# Nanobody design against ribonuclease P protein component 2

The target is ribonuclease P protein component 2: MMDKIKTLPSSYREKKRYIIFKIISDEPVSFEELVKAVWRSSINLLGILGVAKTNLRVFPELYDAKKKIFVVRCLPKDVELIRLSVALITEINKKSVCIYSLGVAGTLKSVKTKYYL

The starting nanobody, numbered sequentially rather than by an antibody scheme, is: EVQLQASGGGFVQPGGSLRLSCAASGATFNGLAMGWFRQAPGKEREFVSAIELGGRTTHYYADSVKGRFTISRDNSKNTVYLQMNSLRAEDTATYYCAWLEIRSDGTLAIYWGQGTQVTVSS

Here is the predicted structure of the unmutated complex.
């Protein structure tokens, strides 16, 4: 039996951070274009294995094309690197963009409460 | 689900060359990259090379193989090749093809092919 250890504190093994971003662009950006750009920029910065270890996720259900906001999950140790990787995106599918972080939270509930309602 | 078929391994003397290939089939719509990892007995699996799938083609190499290995892909297929030149004993390992894609929930998936053995020995 591989020892699936439950000895780690719950907060340690379940800890995540959620970064909310704002997109500034003159042209619409689809979620598909956005998610690929985020992953590619993060891979360019961190390498393929490096980005896989960040627990990176871009939430399709939280992409708001009207408010031009989206949410990214990662581990606490990677927040600043993921912020940088997203900030380095200046063009998506030949459309000029500027993307900046609005904040960081420890739960999706907190993000939704502060930025979506 | 994507399926990967890798081939081209074998036995070669130091300084020799081998060419690995890997074909992806099945659900390949969301592919981000394909690449190669290797694992020697008693060691952890390590990154070798990768190539992005898409219009712009970016090539990635581990420092240990830069200048000796070249990754490429067939423009019309989800098939990648790893040309391995100037092989050394330390390149001996099982080589695994990998497929990277973005799942519909916004996470990364890595799919592994069957390993192909590369043995470099005099």
């Amino acid at each position: 039996m591989m020892d699936k250890i439950k000895t780690l504190p719950s907060s340690y093994r379940e800890k995540k951070r959620y970064i909310i971003f704002k997109i500034i662009s003159d042209e619409p950006v689809s979620f598909e274009e956005l998610v690929k750009a985020v992953w590619r920029s993060s891979i360019n910065l961190l390498g393929i294995l490096g980005v896989a270890k960040t627990n990176l996720r871009v939430f399709p259900e939280l992409y708001d094309a009207k408010k031009k906001i989206f949410v990214v999950r990662c581990l606490p140790k990677d927040v600043e690197l993921i912020r940088l990787s997203v900030a380095l995106i200046t063009e998506i599918n030949k459309k000029s963009v500027c993307i900046y972080s609005l904040g960081v939270a420890g739960t999706l509930k907190s993000v939704k409460t502060k930025y979506y309602l | 689900e994507v399926q990967l078929q890798a081939s081209g391994g074998g036995f070669v003397q130091p300084g020799g060359s081998l060419r690995l290939s890997c074909a992806a089939s099945g659900a390949t719509f969301n592919g981000l990259a394909m690449g190669w990892f290797r694992q020697a007995p008693g060691k952890e699996r390590e990154f070798v090379s990768a190539i992005e799938l898409g219009g712009r083609t970016t090539h990635y190499y581990a420092d240990s193989v830069k200048g000796r290995f070249t990754i490429s892909r067939d423009n019309s297929k989800n098939t990648v090749y790893l040309q391995m030149n100037s092989l050394r004993a330390e390149d001996t390992a099982t080589y695994y093809c990998a497929w990277l894609e973005i799942r519909s929930d916004g996470t990364l998936a890595i799919y592994w092919g069957q390993g192909t053995q590369v043995t470099v020995s005099s």

Nothing here is measured: all structures and effects on binding are a model's predictions.

## Phenylalanine in place of Leu53

The binder's Leu53, in CDR2, makes a backbone hydrogen bond to target Arg40. What would you expect from this change?

Expect stronger predicted binding, so the variant becomes the parent sequence. Phe53 keeps the same bond, and the contacts do not explain the gain.

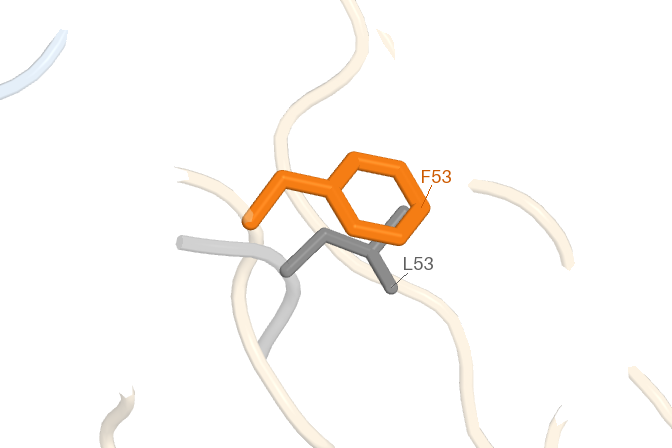
Phenylalanine in place of Leu53, with the old side chain gray and the new orange; target residues, blue in close-ups, are too distant to appear. These views use one predicted model apiece and draw its polar contacts as dashes; some don't hold up in repeat predictions, and the text doesn't count them.

## Tyrosine in place of Thr107

In CDR3, the binder's Thr107 rests against target Arg57. Is binding increased, decreased or unchanged?

Predicted binding is greatly decreased, and the change is dropped. The model cannot place the variant reliably; perhaps this parent sequence cannot accommodate the larger ring.

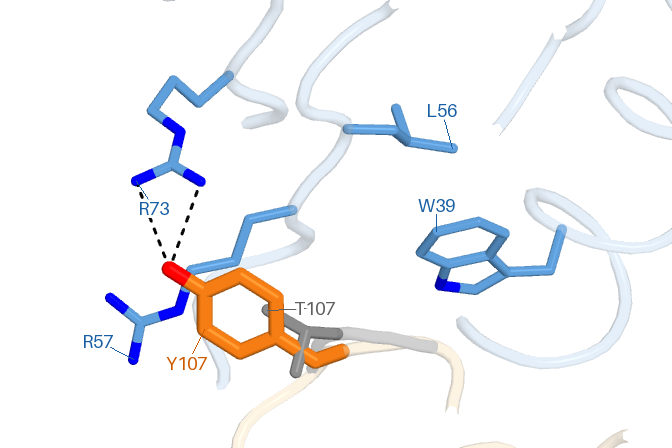
Tyrosine in place of Thr107, near target Trp39, Arg57 and Arg73.

## Tryptophan in place of Leu100, glutamine in place of Ser104, serine in place of Gly106

Within the binder's CDR3, Leu100 touches target Ile48, Ser104 grazes target Pro60, and Gly106 hydrogen-bonds to target Val58, backbone to backbone. Do these changes improve complementarity?

No, predicted binding worsens sharply, and no dependable complex emerges. All three add bulk, so crowding is plausible, but none can be singled out.

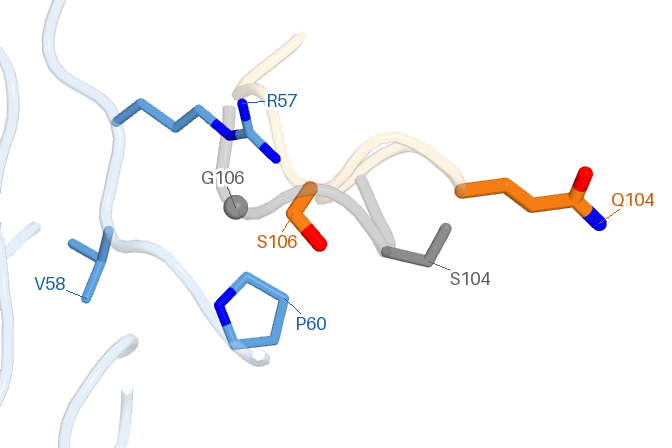
Serine in place of Gly106 and glutamine in place of Ser104, overlaid on the parent's pose near target Arg57, Val58 and Pro60.

## Phenylalanine in place of Leu100, tyrosine in place of Thr107

The binder's Leu100 and Thr107 meet target Ile48 and Arg57, respectively. Does the variant hold on as well as before?

No, it is predicted to hold on far less well, with an uncertain placement. Tyr107 alone has the same effect, so this says little about Phe100.

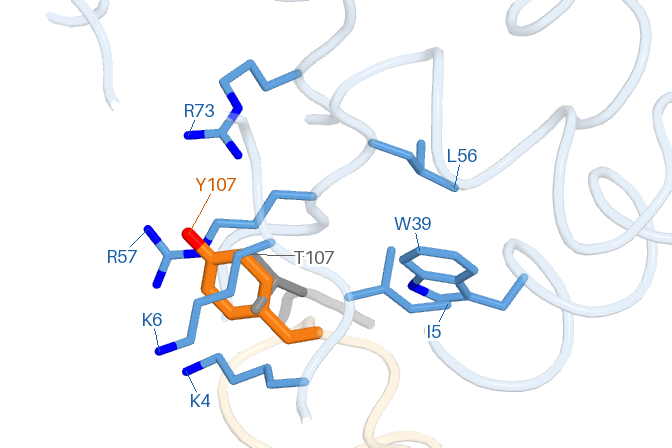
Tyrosine in place of Thr107, near target Trp39, Leu56, Arg57 and Arg73.

## Leucine in place of Ala33, threonine in place of Ile102

The binder's Ala33, in CDR1, has no lasting target contact, while its Ile102, in CDR3, lies against the target's helical Val35, Lys36 and Trp39. If your budget covers only improvements, does this pair qualify?

It qualifies: predicted binding goes up, and both changes are carried forward. Leu33 reaches target Ile43 and Ile48, Thr102 keeps its predecessor's contacts, and binder Leu32 now meets target Trp39. Added hydrophobic contact from Leu33 may explain the gain, though neither change is tried alone.

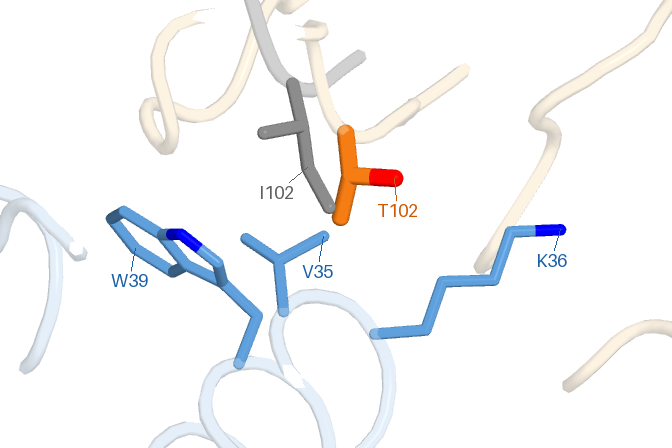
Threonine in place of Ile102, beside target Val35, Lys36 and Trp39.

## Tyrosine in place of Glu52, arginine in place of Leu100, serine in place of Thr102

The binder's Glu52, in CDR2, forms a salt bridge with target Arg40. Its Leu100 touches target Ile48, and its Thr102 meets target Val35, Lys36 and Trp39. Would this variant beat the parent sequence?

Probably not; it is predicted to fall far short, without a trustworthy binding position. Removing the acid, putting a charge beside hydrophobic Ile48 and losing threonine's methyl group could each contribute.

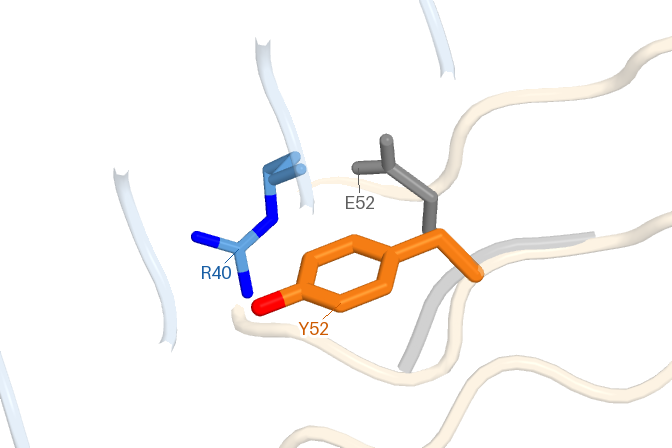
Tyrosine in place of Glu52, overlaid on the parent's pose near target Arg40.

## Phenylalanine in place of Leu100, lysine in place of Tyr111

In the binder's CDR3, Leu100 contacts target Ile48, while Tyr111 has no persistent partner. What would you expect from these changes?

Expect stronger predicted binding; both join the parent sequence. Phe100 stays on Ile48, perhaps covering it better, and Lys111 remains unengaged. Elsewhere, binder Phe29 gains a backbone hydrogen bond to target Lys36, and framework Tyr60 meets target Ile43 and Ile48. Framework Phe37 loses touch with target Ile48 and Leu49.

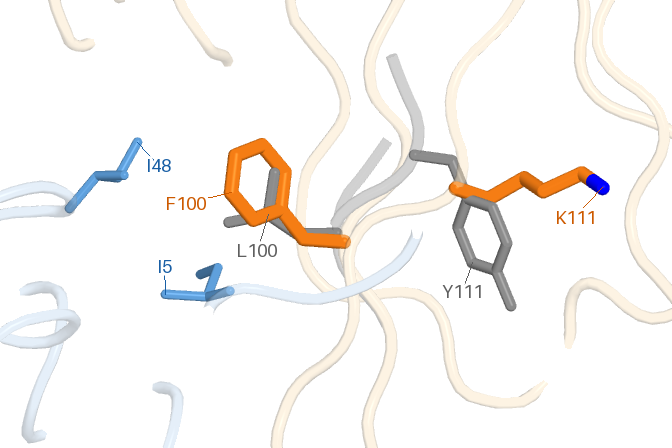
Phenylalanine in place of Leu100 and lysine in place of Tyr111, with target Ile5 and Ile48.

## Asparagine in place of Glu52, leucine in place of Phe100, valine in place of Thr102

The binder's Glu52 now simply leans on target Arg40. Its Phe100 covers target Ile48, and its Thr102 touches target Val35, Lys36 and Trp39. Does binding rise, fall or stay level?

It falls steeply in the prediction. Asn52 and Leu100 keep those partners, but Val102 loses Lys36. Binder Phe53 regains a backbone bond to Arg40, while binder Tyr60 loses Ile48 and its hydrogen bond to target Asn44. These losses, and the missing charge near Arg40, may all matter.

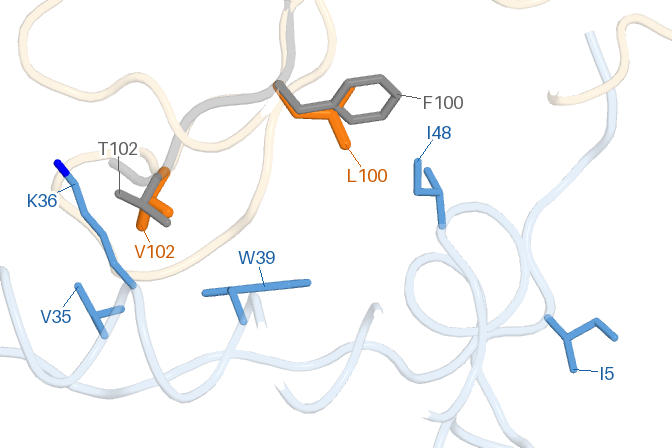
Valine in place of Thr102 and leucine in place of Phe100, near target Val35, Lys36, Trp39 and Ile48.

## Leucine in place of Phe100

The binder's Phe100 sits against target Ile48. Does this single change improve the fit?

No, predicted binding worsens, so Phe100 stays. Leu100 still reaches Ile48, but binder Tyr60 no longer does, suggesting that the ring helps organize this hydrophobic cluster. The drop is smaller than in the previous trial, implicating that trial's other changes too.

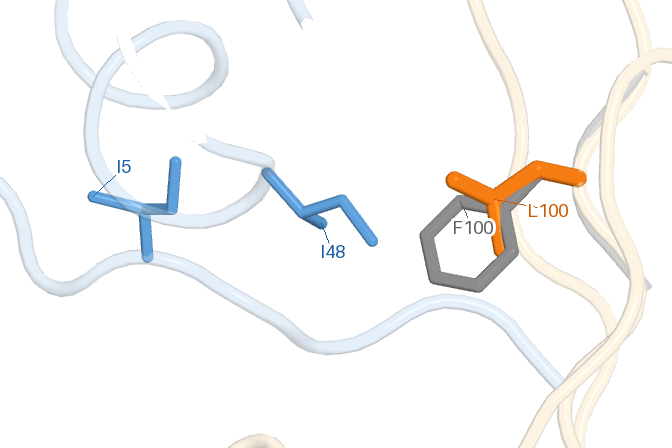
Leucine in place of Phe100, near target Ile5 and Ile48.

## Glutamate in place of Asn30, tyrosine in place of Leu32, glutamine in place of Gly106

In the binder's CDR1, Asn30 brushes target Lys36, and Leu32 contacts target Lys36 and Trp39. Its Gly106 makes backbone hydrogen bonds to target Trp39 and Val58. Does the variant grip as well as before?

No, its predicted grip is much weaker and its position unclear. Glutamate could suit Lys36, but extra bulk at 32 or 106 may outweigh any benefit.

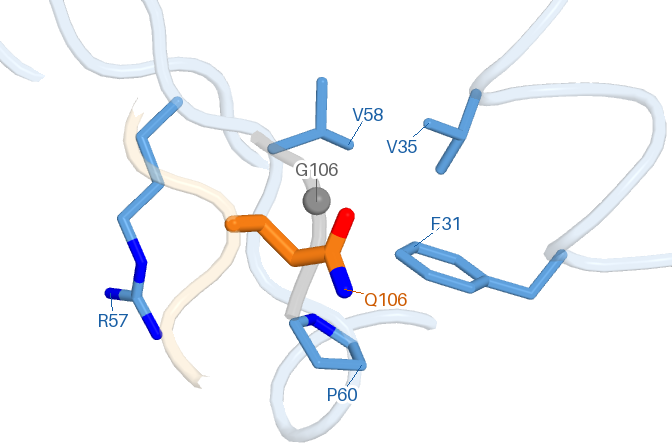
Glutamine in place of Gly106, near target Phe31, Val35, Val58 and Pro60.

## Tyrosine in place of Leu108

The binder's Leu108, in CDR3, lies against target Trp39. Does this change earn a place on a shortlist of improvements?

It doesn't; predicted binding goes far down. Tyr108 keeps Trp39 and adds target Ala52, so an extra contact need not help. The large, polar-tipped ring may fit this hydrophobic spot poorly.

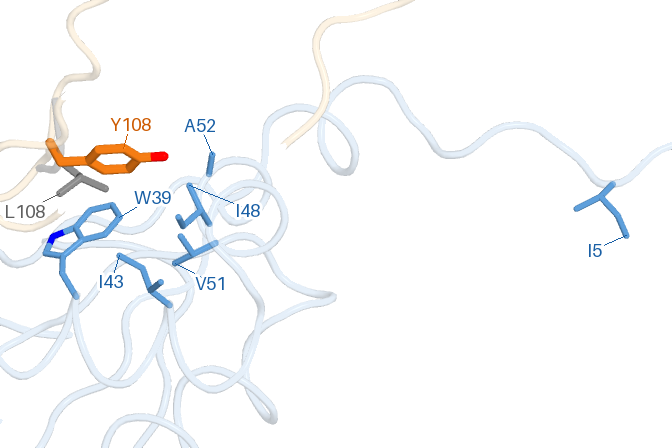
Tyrosine in place of Leu108, near target Trp39, Ile43, Ile48 and Ala52.

## Phenylalanine in place of Leu32, arginine in place of Gly106

The binder's Leu32 touches target Lys36 and Trp39, and its Gly106 backbone bonds to target Trp39 and Val58. Would this variant outdo the parent sequence?

Probably not; it ranks far lower in predicted binding and cannot be positioned with confidence. Arginine may obstruct the close backbone approach that glycine allows, though Phe32 could share the blame.

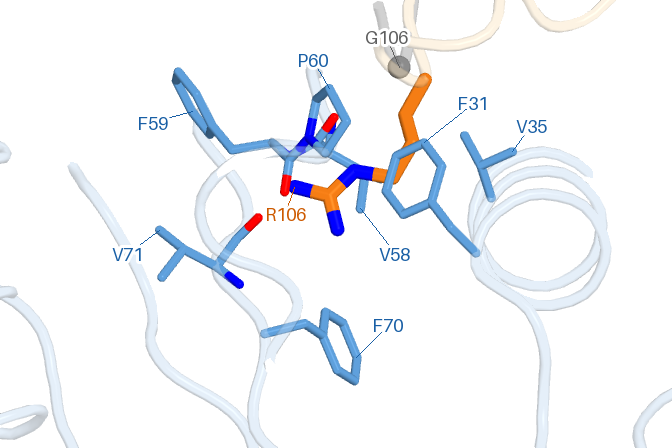
Arginine in place of Gly106, overlaid on the parent's pose near target Phe31, Val35, Val58 and Pro60.

## Isoleucine in place of Glu52, valine in place of Leu108

The binder's Glu52 contacts target Arg40, and its Leu108 contacts target Trp39. What should this pair do to binding?

Expect much weaker predicted binding, with no settled arrangement. Isoleucine offers Arg40 no countercharge, and the shorter valine may cover Trp39 poorly; the trial cannot separate them.

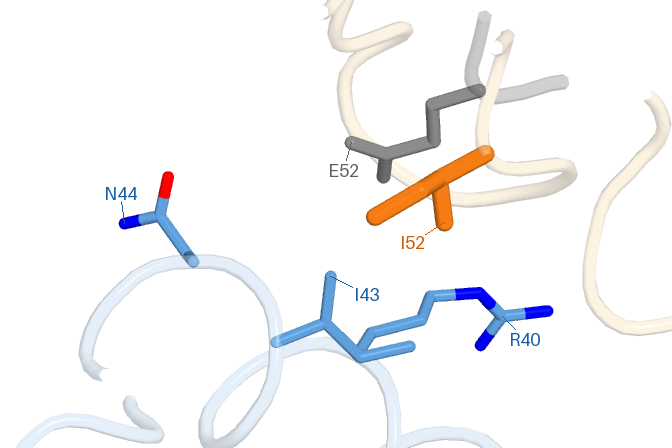
Isoleucine in place of Glu52, near target Arg40, Ile43 and Asn44.

## Isoleucine in place of Gly31, leucine in place of Gly106, phenylalanine in place of Leu108

The binder's Gly31, in CDR1, skims target Lys36. Its Gly106 bonds to target Trp39 and Val58, and its Leu108 rests on Trp39. Is binding increased, decreased or unchanged?

It is greatly decreased in the model, which finds no convincing complex. Replacing two glycines may restrict both loops, and Phe108 adds bulk beside Trp39.

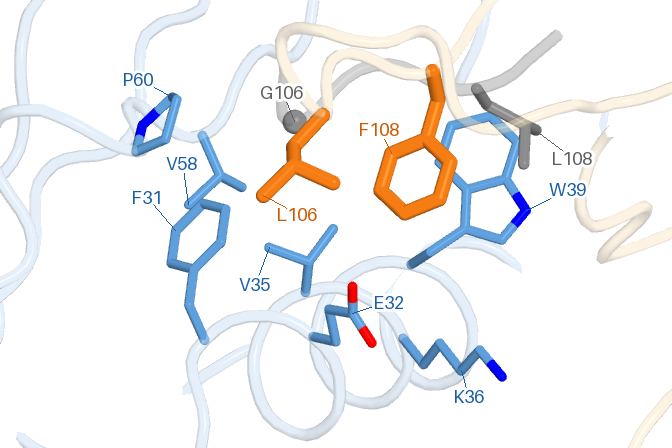
Leucine in place of Gly106 and phenylalanine in place of Leu108, near target Val35, Trp39 and Val58.

## Leucine in place of Phe53, glutamine in place of Gly106, valine in place of Ile110

The binder's Phe53 now only grazes target Arg40, its Gly106 bonds to target Trp39 and Val58, and its Ile110, in CDR3, has no regular partner. Does complementarity improve?

No, predicted binding worsens greatly, and the placement is unreliable. Gln106 is the likeliest cause, since the other positions hardly engage the target, but it is not isolated.

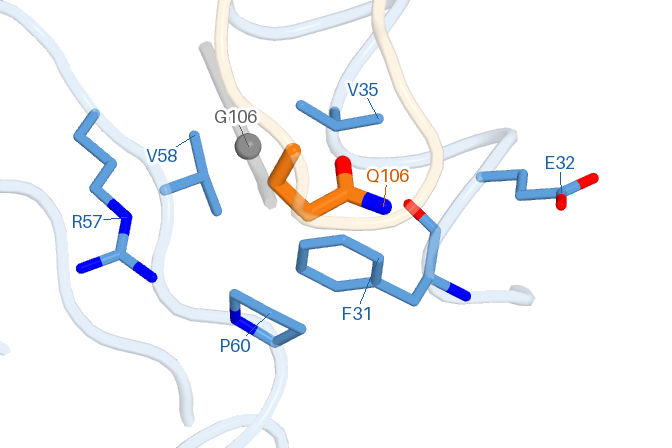
Glutamine in place of Gly106, overlaid on the parent's pose near target Val35, Arg57, Val58 and Pro60.

## Asparagine in place of Thr102, threonine in place of Ser104

The binder's Thr102 meets target Val35, Lys36 and Trp39, while its Ser104 lightly touches target Phe31 and Pro60. Does the variant hold on equally well?

No, its predicted hold is far weaker, with no clear docking position. Asparagine lacks the β-branched shape of threonine and isoleucine, which may suit this helix face, though Thr104 could also interfere.

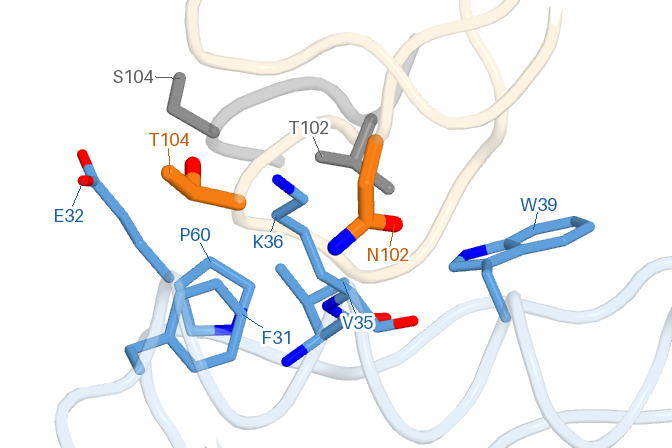
Asparagine in place of Thr102 and threonine in place of Ser104, overlaid on the parent's pose near target Phe31, Val35, Trp39 and Pro60.

## Aspartate in place of Glu52, leucine in place of Phe53, tyrosine in place of Thr107

The binder's Glu52 leans on target Arg40, which its Phe53 just brushes, and its Thr107 touches target Arg57. If only improvements are worth making, does this variant qualify?

It does; predicted binding goes up, and all three changes enter the parent sequence. Asp52 forms a salt bridge with Arg40, while Leu53 remains marginal. Tyr107 lies along Arg57 and hydrogen-bonds to target Arg73. Either new polar contact could help, and tyrosine's earlier setbacks suggest that its effect depends on the surrounding sequence.

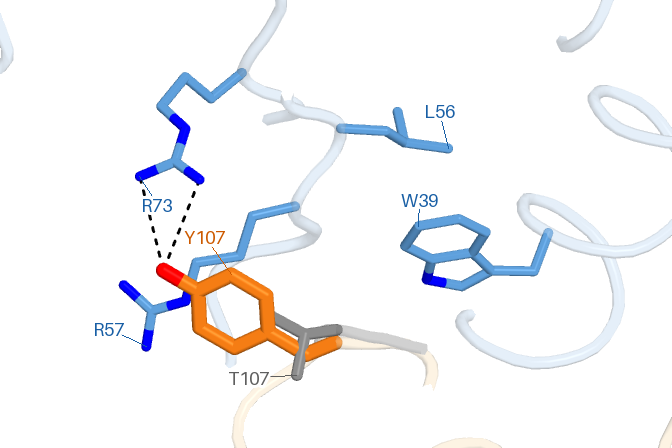
Tyrosine in place of Thr107, beside target Trp39, Leu56, Arg57 and Arg73.

## Threonine in place of Tyr107, isoleucine in place of Leu108

The binder's Tyr107 engages target Arg57 and Arg73, and its Leu108 touches target Trp39. Would this variant surpass the parent sequence?

Probably not; it falls far short in the prediction and is dropped. Thr107 keeps Arg57 but loses the Arg73 bond, and Ile108 still meets Trp39. The lost bond, isoleucine's different branching, or both may be responsible.

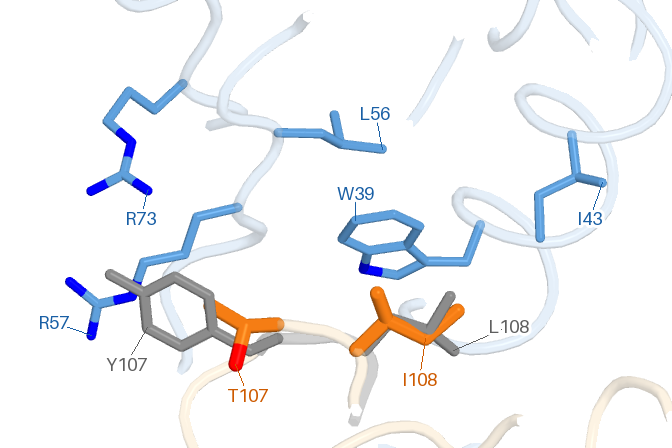
Threonine in place of Tyr107 and isoleucine in place of Leu108, near target Trp39, Arg57 and Arg73.

## The best design and what the target favors

The best design overall is: EVQLQASGGGFVQPGGSLRLSCAASGATFNGLLMGWFRQAPGKEREFVSAIDLGGRTTHYYADSVKGRFTISRDNSKNTVYLQMNSLRAEDTATYYCAWFETRSDGYLAIKWGQGTQVTVSS

It differs from the start by Leu33, Asp52, Phe100, Thr102, Tyr107 and Lys111. Its predicted binding is far better, and its interface is modelled with confidence.

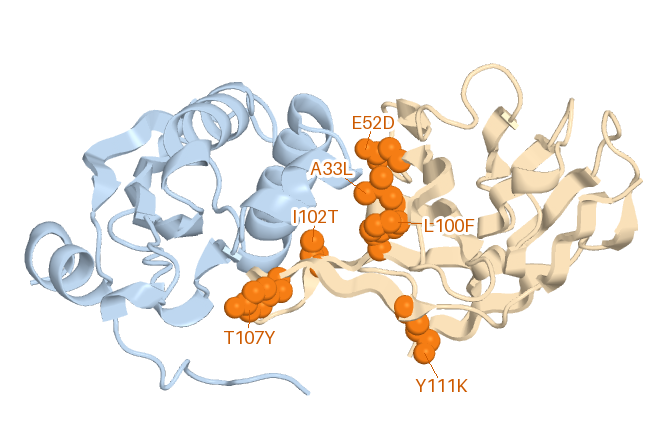
The final complex, with the target pale blue, the binder pale orange and changed side chains as orange spheres.

The predictions favor hydrophobic cover for target Ile43 and Ile48, supplied by binder Leu33, Phe47, Tyr60 and Phe100, with Tyr60 also bonding to target Asn44. Phenylalanine outperforms leucine at 100. Around target Trp39, they favor leucines at binder positions 32 and 108 and a compact, branched threonine at 102, while the backbone of binder Phe29 and Gly31 bonds to target Lys36.

For the target's arginines, they favor an acid at binder position 52 facing Arg40 and, in the final sequence context, tyrosine at 107 against Arg57 and Arg73. Binder Asp105 and Gly106 secure the target's Arg57–Val58 strand through backbone hydrogen bonds.

The predictions argue against replacing Gly106, enlarging Leu32, removing the acid at 52 or altering Leu108. Every such variant fares far worse, although only tyrosine at 108 is tried on its own.